Designing a minibinder against a DUF6875 protein

The target was the DUF6875 domain-containing protein of Moraxella cuniculi.

Target sequence: MCPFVPSAIKYNNIYFTYFDNADENQVCILIDKLITEYLGIKNASKNKYLSIIVLFPENYSIETLAKVHIQSKIPCINNHIMLGVLFADNNAPSLHSTSFFPLRTQVPCLVMRDLTVHDLLFLNPKHYSIKQRINFLQKFIERFNNTTSIKNQEEVLQAKQLLNDYLQEISNAQ

Starting binder sequence: QTIREKLFKELSKELKDNSILSTKEFKKFLKRFFKKNGLSDDDMSEFYRLFFKAVSYFLAYYAPP

This is the structural model for those sequences.
């Protein structure tokens, strides 16, 4: 299991911003700008551990954050960036313990980081359309298809199988 | 007027000329803010630990669907 103090905590690799606007469209516009900033920083630095944390007021609408997360994950994944949402009552359980809720934080935030091979489990959520899930899988395969790691090759094969299943499902439904 | 509300008001001022802050800039901001408000280095360390615990899990292993 990976330790709780990973290399991603190299403090010079994390950037912070704050946003206090209730309009979800304005948050989506901010995320689009931050994608450009993210890619610019990555291009100027050879550091593989980059993230941007968008902080919100404590009383910020969790419904608004959820809507922004759903909408903005799409352009993030299109650029091989994973987008997370963290808040106090986040009940997403740990992969390692059913009673641990790792995404609970006192400050609501959106977090941008590199898409990883371990994210495959999170690229097939049912609250996205099958066409959008196909797009996520295509971007994952695009990112990792040329990997030499045996573990990563297994994940790419799983992604290709799932992609083919969804493509067949769409074809059969017509 | 909670201490966190005051923190974010001050953070908004810090961001005025920059869209984002590096970790180094953010730590400097927190250190100044905590000192200005009579909060100890232990209070700052606890805030940093709790906030980064959740963020660390997401950065390493957990992206909810």
């Amino acid at each position: 299991m990976c330790p709780f103090v990973p290399s991603a905590i190299k403090y010079n690799n994390i950037y912070f911003t704050y946003f206090d606007n209730a309009d979800e469209n304005q948050v989506c516009i901010l995320i689009d700008k931050l994608i450009t900033e993210y890619l610019g920083i990555k291009n100027a630095s050879k550091n593989k551990y980059l993230s941007i944390i968008v902080l919100f007021p404590e009383n910020y609408s969790i419904e608004t954050l959820a809507k922004v997360h759903i909408q903005s994950k799409i352009p993030c994944i299109n650029n091989h960036i994973m987008l997370g949402v963290l808040f106090a009552d986040n009940n997403a359980p740990s992969l390692h313990s059913t009673s641990f809720f790792p995404l609970r934080t006192q400050v609501p935030c959106l977090v941008m980081r590199d898409l990883t091979v371990h994210d495959l489990l999170f690229l097939n959520p049912k609250h996205y359309s099958i066409k959008q899930r196909i797009n996520f899988l295509q971007k994952f395969i695009e990112r990792f298809n040329n990997t030499t790691s045996i573990k990563n090759q297994e994940e790419v094969l799983q992604a290709k199988q799932l992609l083919n299943d969804y493509l067949q499902e769409i074809s059969n439904a017509q | 007027q909670t201490i966190r509300e005051k923190l974010f008001k001050e953070l908004s001022k810090e961001l005025k000329d920059n869209s984002i802050l590096s970790t180094k800039e953010f730590k400097k901001f927190l250190k100044r803010f905590f000192k200005k408000n009579g909060l100890s280095d232990d209070d700052m360390s606890e805030f940093y630990r709790l906030f980064f615990k959740a963020v660390s899990y997401f950065l390493a292993y957990y992206a909810p669907p």

All structures and binding effects described here were predicted by computation, not measured.

The first design carried Arg4→Leu, Leu50→Asn and Pro65→Gln. In the binder's first helix, Arg4 had formed a salt bridge with target Glu58. Leu50, in the third helix, had no lasting partner, and the terminal Pro65 only grazed the target near Phe122. Introduced together, the mutations improved the predicted affinity, and this design became the running best. Leu4 lay against target Glu58 and Val107, and Gln65 against target Phe122. The added packing may have outweighed the lost salt bridge.

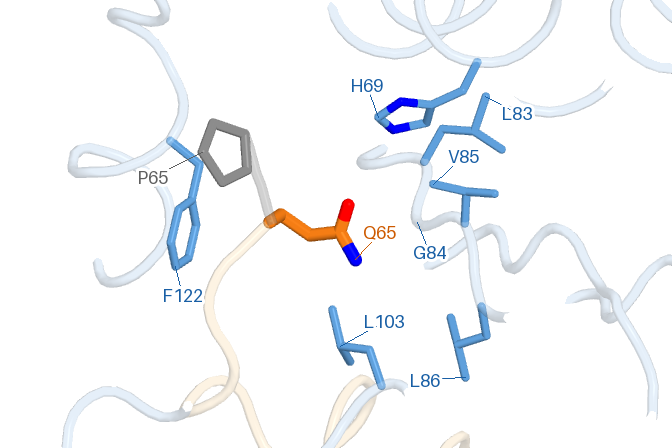
Pro65→Gln near target Leu103 and Phe122, with the old binder laid onto the new pose, the old side chain gray, the new one orange and target residues blue. Only one of the repeated predictions is pictured each time, with dashes for its possible hydrogen bonds; the text follows the consensus of the predictions, so the two can differ.

The second design altered the third helix with Phe51→Trp, Ala54→Tyr and Ala60→Gly. Phe51 had rested on target Leu55 and Val107, Ala54 on target Leu103, and Ala60 on target Val5. The predicted outcome, relative to the running best, was a loss. Trp51 kept the same partners, but Tyr54 met target Ala88 instead, Gly60 lost contact, and the binder shifted. The larger rings may have been hard to accommodate, and glycine tends to loosen a helix.

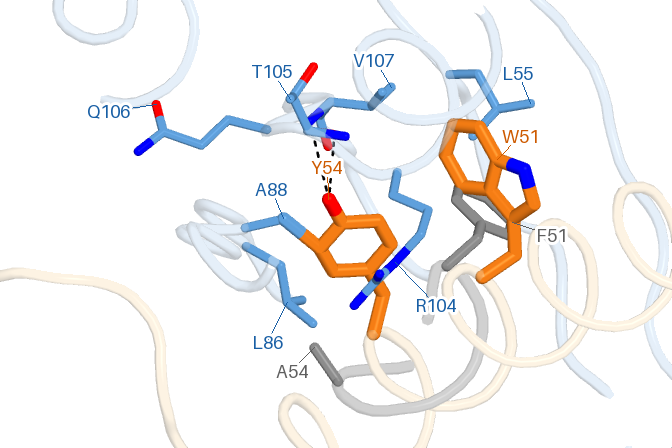
Ala54→Tyr and Phe51→Trp among target Leu55, Leu86, Ala88 and Val107.

The third design combined Tyr57→Asp and Tyr61→Gly in the same helix. Tyr57 had lain against target Cys2, Phe100 and Pro102, while Tyr61 brushed target Arg113, Thr116 and His118. Modelled engagement of the target persisted about unchanged, and the mutations were not kept. In a shifted pose, Asp57 only skimmed target Pro102. New hydrogen bonds, from the Gly61 backbone to target Thr116 and from binder Tyr62 to target Tyr38, may have offset the lost packing.

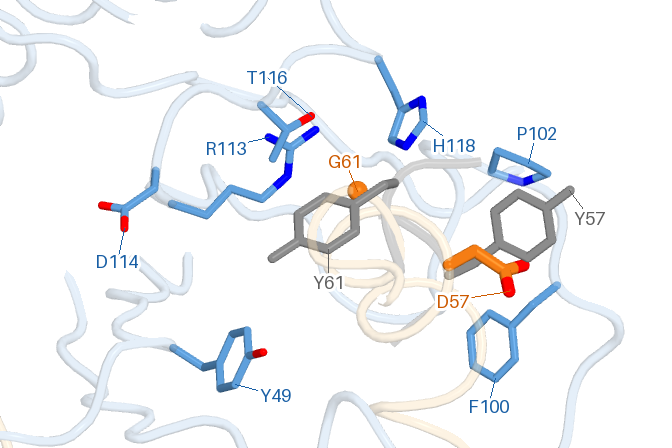
Tyr61→Gly and Tyr57→Asp with target Phe100, Pro102, Arg113 and Thr116.

Next came Leu15→His, Ala60→Met and Pro64→Leu. Leu15, in the loop after the first helix, had covered target Thr17 and Tyr18. Ala60 touched target Val5, and Pro64 had no regular partner. The prediction classed this mutant as affinity-reducing. Met60 reached target Phe4, while neither His15 nor Leu64 held a contact. Losing leucine's nonpolar cover over the target strand was a plausible cause.

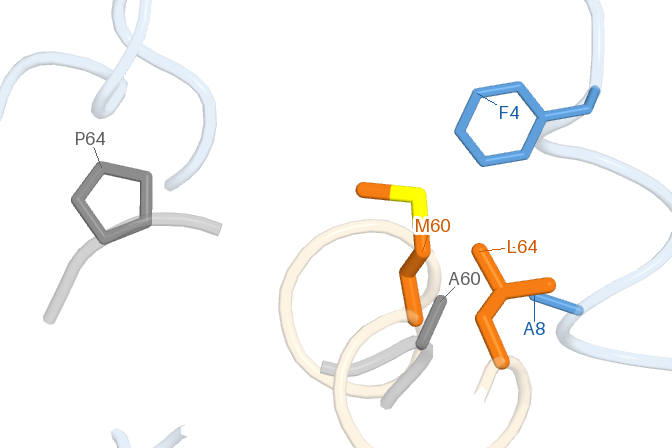
Pro64→Leu and Ala60→Met with target Phe4 and Ala8, the old binder laid onto the new pose.

The fifth design paired Phe26→Ile with Tyr61→Glu. From the second helix, Phe26 had spanned target Phe16 and Leu55, whereas Tyr61 made only glancing contacts around target Arg113. With these mutations, the complex was expected to form far less readily. Ile26 reached target Phe16 but not Leu55, and Glu61 scarcely met target His118. Since an earlier design had tolerated losing Tyr61, the shorter reach at position 26 seemed the likelier cause, although the new charge could have contributed.

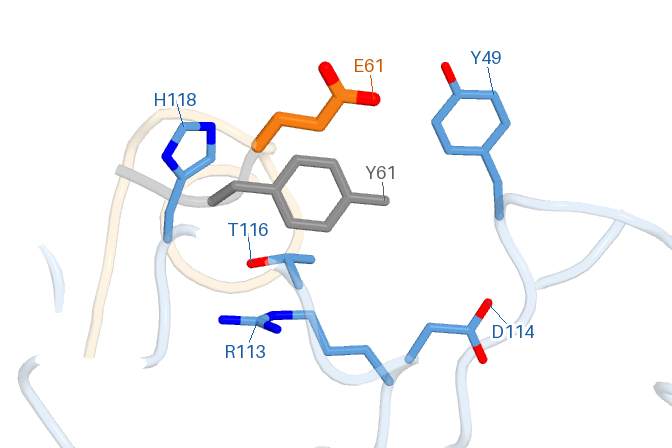
Tyr61→Glu near target Arg113, Asp114, Thr116 and His118.

The sixth design introduced Phe58→Ser and Leu59→Glu into the third helix. Phe58 had nestled among target Met82, Gly84, Leu103, Val111 and Arg113, its backbone hydrogen-bonded to that arginine. Leu59 lay against target Ser51 and Arg113. The predicted consequence was that binding worsened. The binder moved, leaving Ser58 against target Leu86 and Glu59 against target Arg113, without a salt bridge. Serine was probably too small and polar for the largely hydrophobic site that the ring had filled.

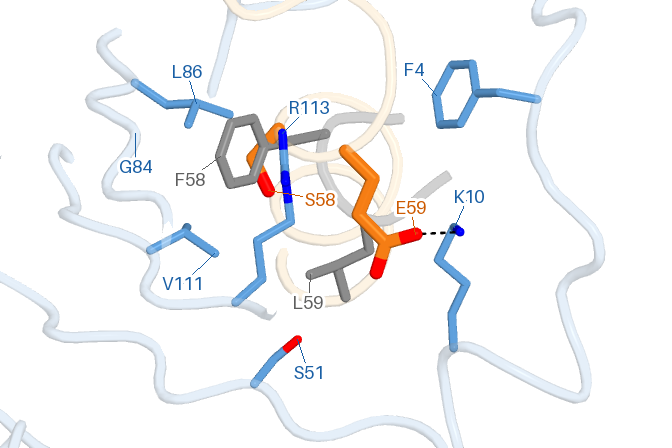
Phe58→Ser and Leu59→Glu among target Ser51, Leu86, Val111 and Arg113.

Ser22→Phe and Tyr57→Phe followed. Ser22, just before the second helix, had touched target Tyr15, and Tyr57 had met target Cys2, Phe100 and Pro102. Placed in the running best, the pair severely compromised the predicted affinity. Phe57 preserved the tyrosine's partners, and Phe22 added target Asn13, so the contacts did not readily explain the loss. A bulky residue may have suited this loop position poorly.

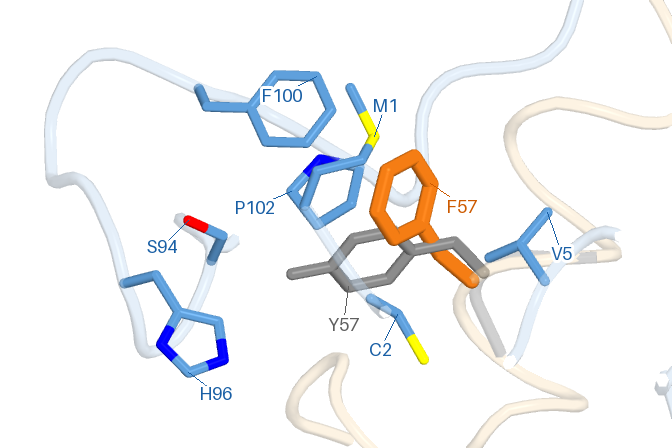
Tyr57→Phe beside target Cys2, Phe100 and Pro102.

The eighth design carried Leu21→Lys and Gln65→Phe. The backbone of Leu21 had hydrogen-bonded to that of target Phe16, and Gln65 had rested on target Phe122. Against the running best, the computed outcome was a large loss. The variant could not be placed reliably on the target, so its contacts offered no explanation, and neither mutation could be singled out.

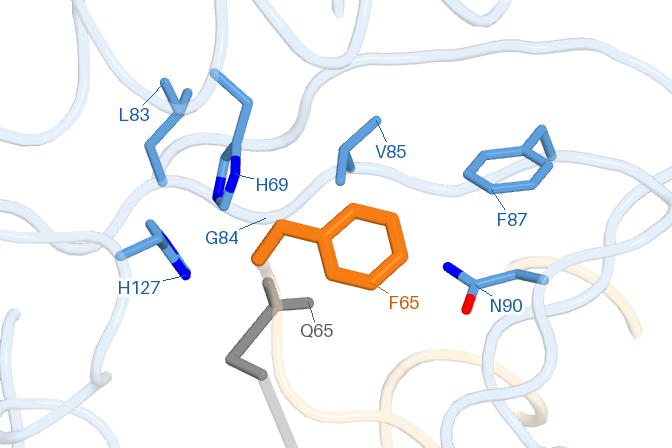
Gln65→Phe near target His69, Leu83 and Val85, with the variant laid onto the earlier design's pose.

The ninth design combined Asn18→Phe and Val55→Leu. Asn18, in the loop, had touched target Leu30, while Val55, in the third helix, sat against target Ile53 and Leu86. Predicted engagement of the target waned sharply. Phe18 added target Lys33, but Leu55 lost target Leu86. As the pose changed, binder Phe58 left target Met82 and binder Leu59 left target Arg113. The longer leucine may have pushed the helix out of a close fit, though its effect was not isolated.

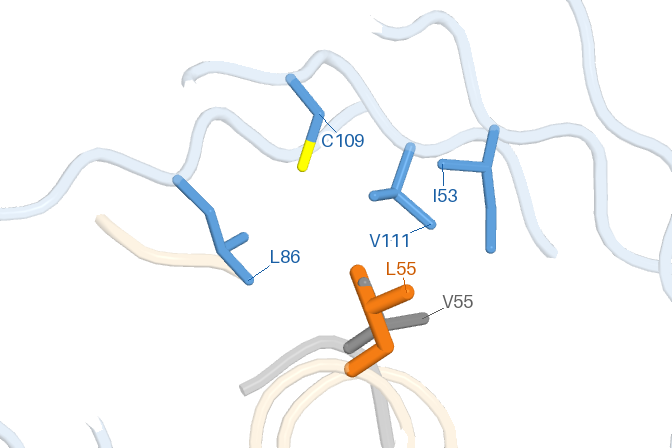
Val55→Leu among target Ile53, Leu86, Cys109 and Val111.

The tenth design paired Ser12→Lys with Phe51→Asn. Ser12, in the first helix, had only just reached target Tyr18, and Phe51 had lain on target Leu55 and Val107. This mutant was predicted to be affinity-enhancing and became the running best. Lys12 lay along target Tyr18 and formed a salt bridge with target Asp20, while Asn51 hydrogen-bonded to the backbone of target Val107. The binder resettled, bringing its Phe52 onto target Leu55. The design thus appeared to gain polar interactions while a neighbouring ring covered the surface that Phe51 had vacated.

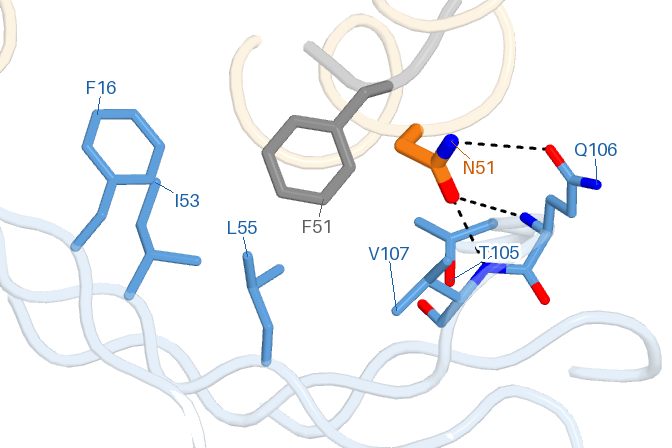
Phe51→Asn with target Leu55, Thr105, Gln106 and Val107.

Phe8→Tyr and Tyr61→Arg were made on this new background. Phe8, in the first helix, had sat among target Tyr18, Leu55, Pro57 and Val107, and Tyr61 now lay against target Arg113, Thr116 and His118. After these mutations, the complex was predicted to form much less readily. Tyr8 exchanged target Val107 for Phe56, and the Arg61 backbone hydrogen-bonded to target Thr116. The binder shifted, and its Tyr57 left target Phe100 and Pro102. The added hydroxyl may have suited a nonpolar site poorly, and arginine may have been unwelcome near target Arg113.

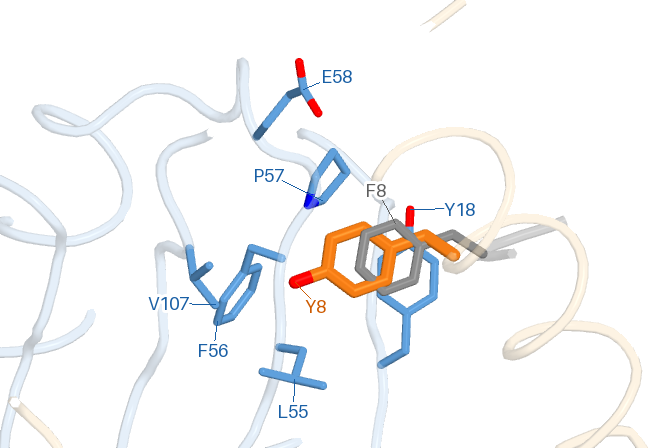
Phe8→Tyr among target Tyr18, Leu55, Phe56, Pro57 and Val107.

The twelfth design carried Ser22→Met and Phe52→Arg. Ser22 had adjoined target Tyr15, and Phe52 had covered target Phe16 and Leu55. As a consequence of the pair, modelled binding worsened greatly. Met22 still met target Tyr15, but Arg52 merely brushed target Ile9 and Ile14 in an altered pose. Replacing a ring on a hydrophobic patch with a charge was a likely cause, although both designs that enlarged residue 22 had fared badly.

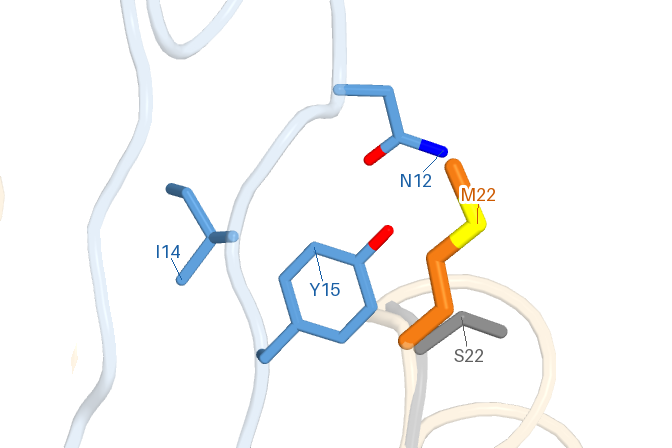
Ser22→Met beside target Asn12, Ile14 and Tyr15.

The thirteenth design brought together Leu4→Ile, Ile20→Val and Leu21→Phe. Leu4 had contacted target Glu58, Gln106 and Val107, Ile20 lay on target Tyr15 and Thr17, and Leu21 paired its backbone with target Phe16. Introduced into the binder, the mutations roughly conserved the predicted affinity and were not carried forward. Ile4 loosened its contacts and Val20 lost target Thr17, while binder Phe52 gained target Ile53. Phe21 retained the backbone hydrogen bond, which may explain why its ring was tolerated.

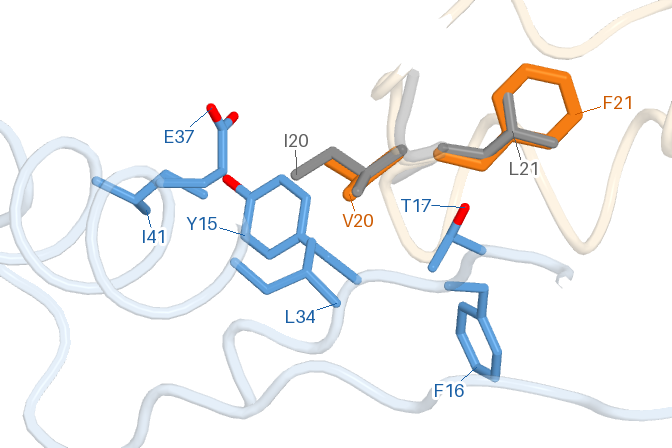
Ile20→Val and Leu21→Phe along target Tyr15, Phe16 and Thr17.

Ile20→Pro and Asp42→Lys came next. Ile20 had rested on target Tyr15 and Thr17, while Asp42, in the third helix, made no consistent contact. Compared with the running best, the predicted outcome was a gain, and both mutations were kept. Pro20 fitted against target Tyr15, Leu34 and Ile52. Binder Ser19 gave up its hydrogen bond to target Thr17, but binder Asn18 now bonded to target Thr17 and Tyr18, and binder Asp17 to target Lys33. Proline probably held the loop in a complementary shape. Lys42 found no partner, though an indirect contribution remained possible.

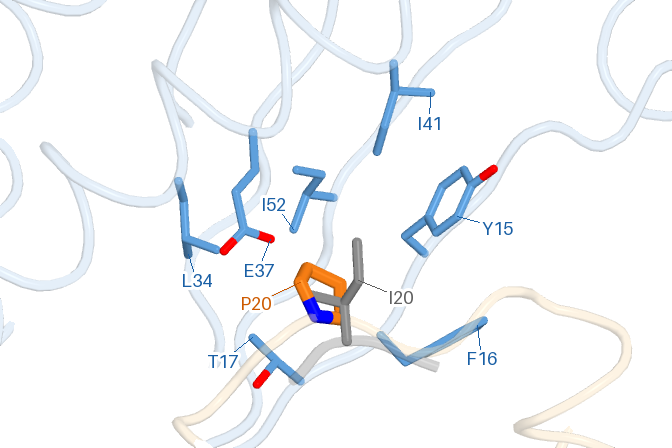
Ile20→Pro among target Tyr15, Thr17, Leu34 and Ile52.

The fifteenth design changed the third helix through Tyr48→Glu, Leu59→Ile and Ala60→Phe. Tyr48 had touched target Phe16, Leu59 target Ser51 and Arg113, and Ala60 target Val5. Computed engagement of the target stayed much the same, and the running best was retained. Glu48 lost contact, Ile59 met target Ser51 and Val111, and Phe60 reached target Ala8. New hydrogen bonds from binder Asn50 and Asn51 to target Gln106 may have balanced the lost contacts.

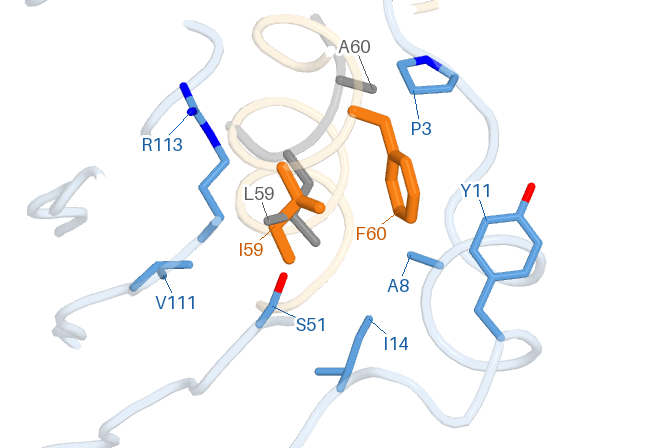
Leu59→Ile and Ala60→Phe with target Ala8, Ser51, Val111 and Arg113.

The sixteenth design combined Phe8→Ser with Ala60→Phe. Phe8 had occupied the site formed by target Tyr18, Leu55, Pro57 and Val107, and Ala60 had met target Val5. With this pair, the complex was expected to form far less readily. Ser8 kept only target Tyr18, while Phe60 touched target Pro6, Ala8 and Tyr49. Because Phe60 had been tolerated in the preceding design, removal of the ring at position 8 was the more probable cause.

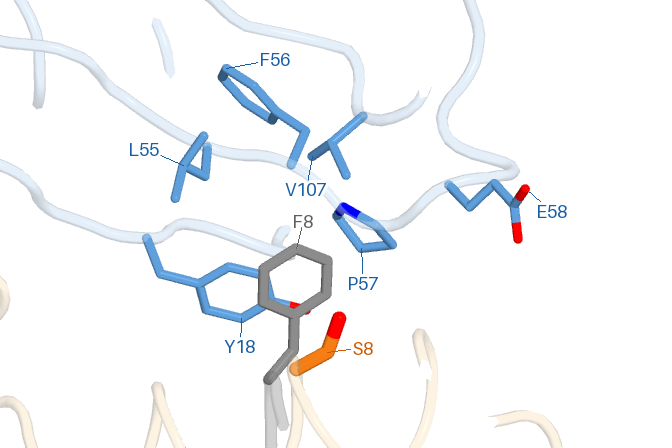
Phe8→Ser facing target Tyr18, Leu55, Pro57 and Val107.

The seventeenth design paired Phe8→Ser with Leu15→Val. Phe8 had filled the same site, and Leu15 had lain across target Thr17 and Tyr18. The prediction classed the mutant as affinity-reducing. Ser8 again reached only target Tyr18, and Val15 only target Thr17. Binder Leu11 gained contact with target Leu55, perhaps partly replacing the missing ring and making this loss milder than the previous one.

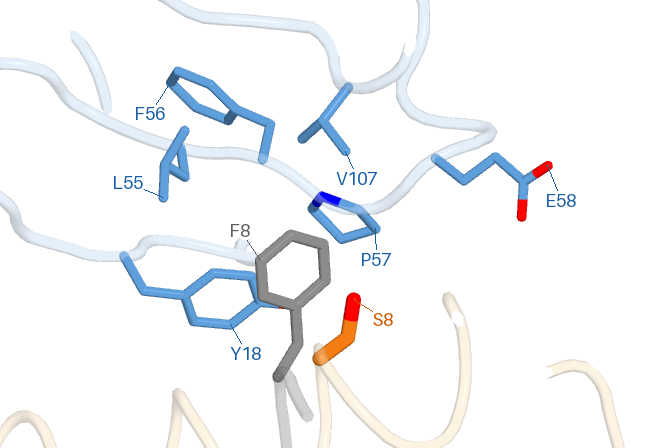
Phe8→Ser with target Tyr18, Leu55, Phe56 and Pro57.

The best design overall was the fourteenth, which carried Arg4→Leu, Ser12→Lys, Ile20→Pro, Asp42→Lys, Leu50→Asn, Phe51→Asn and Pro65→Gln. It was predicted to bind far better than the starting binder, and its interface was modelled with confidence.

Final binder sequence: QTILEKLFKELKKELKDNSPLSTKEFKKFLKRFFKKNGLSDKDMSEFYRNNFKAVSYFLAYYAPQ

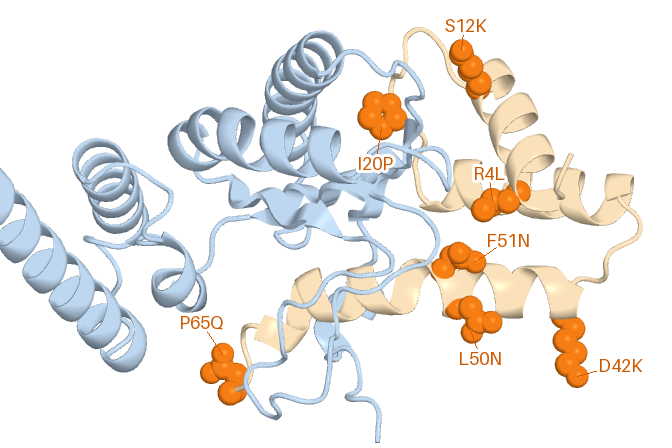
The whole final complex, with the target pale blue, the binder pale orange and the side chains that differ from the start shown as orange spheres.

The predictions favoured a binder that covered the target's hydrophobic strands with aromatic rings: Phe8 against target Tyr18, Leu55, Pro57 and Val107; Phe26 and Phe52 over target Phe16 and Leu55; and Phe58 beside target Met82, Val111 and Arg113. Binder Leu15 and the compact Val55 completed this nonpolar surface. Around it, the favoured design had leucine at position 4, lysine at 12 to pair with target Asp20, and asparagine at 51 to hydrogen-bond with the target loop from Thr105 to Val107. Proline at 20 suited the segment whose residues 21 and 23 paired their backbones with target Phe16 and Ile14.

The predictions disfavoured designs that shrank the core rings or made them polar, enlarged Ser22, Ala54 or Val55, or replaced Leu15 with histidine or valine. They also disfavoured lysine at 21 combined with phenylalanine at 65. Binder positions 48, 57, 59, 60 and 61 each accepted a substitution in at least one combination. Because the mutations were always made in groups, these preferences for individual positions remained inferences.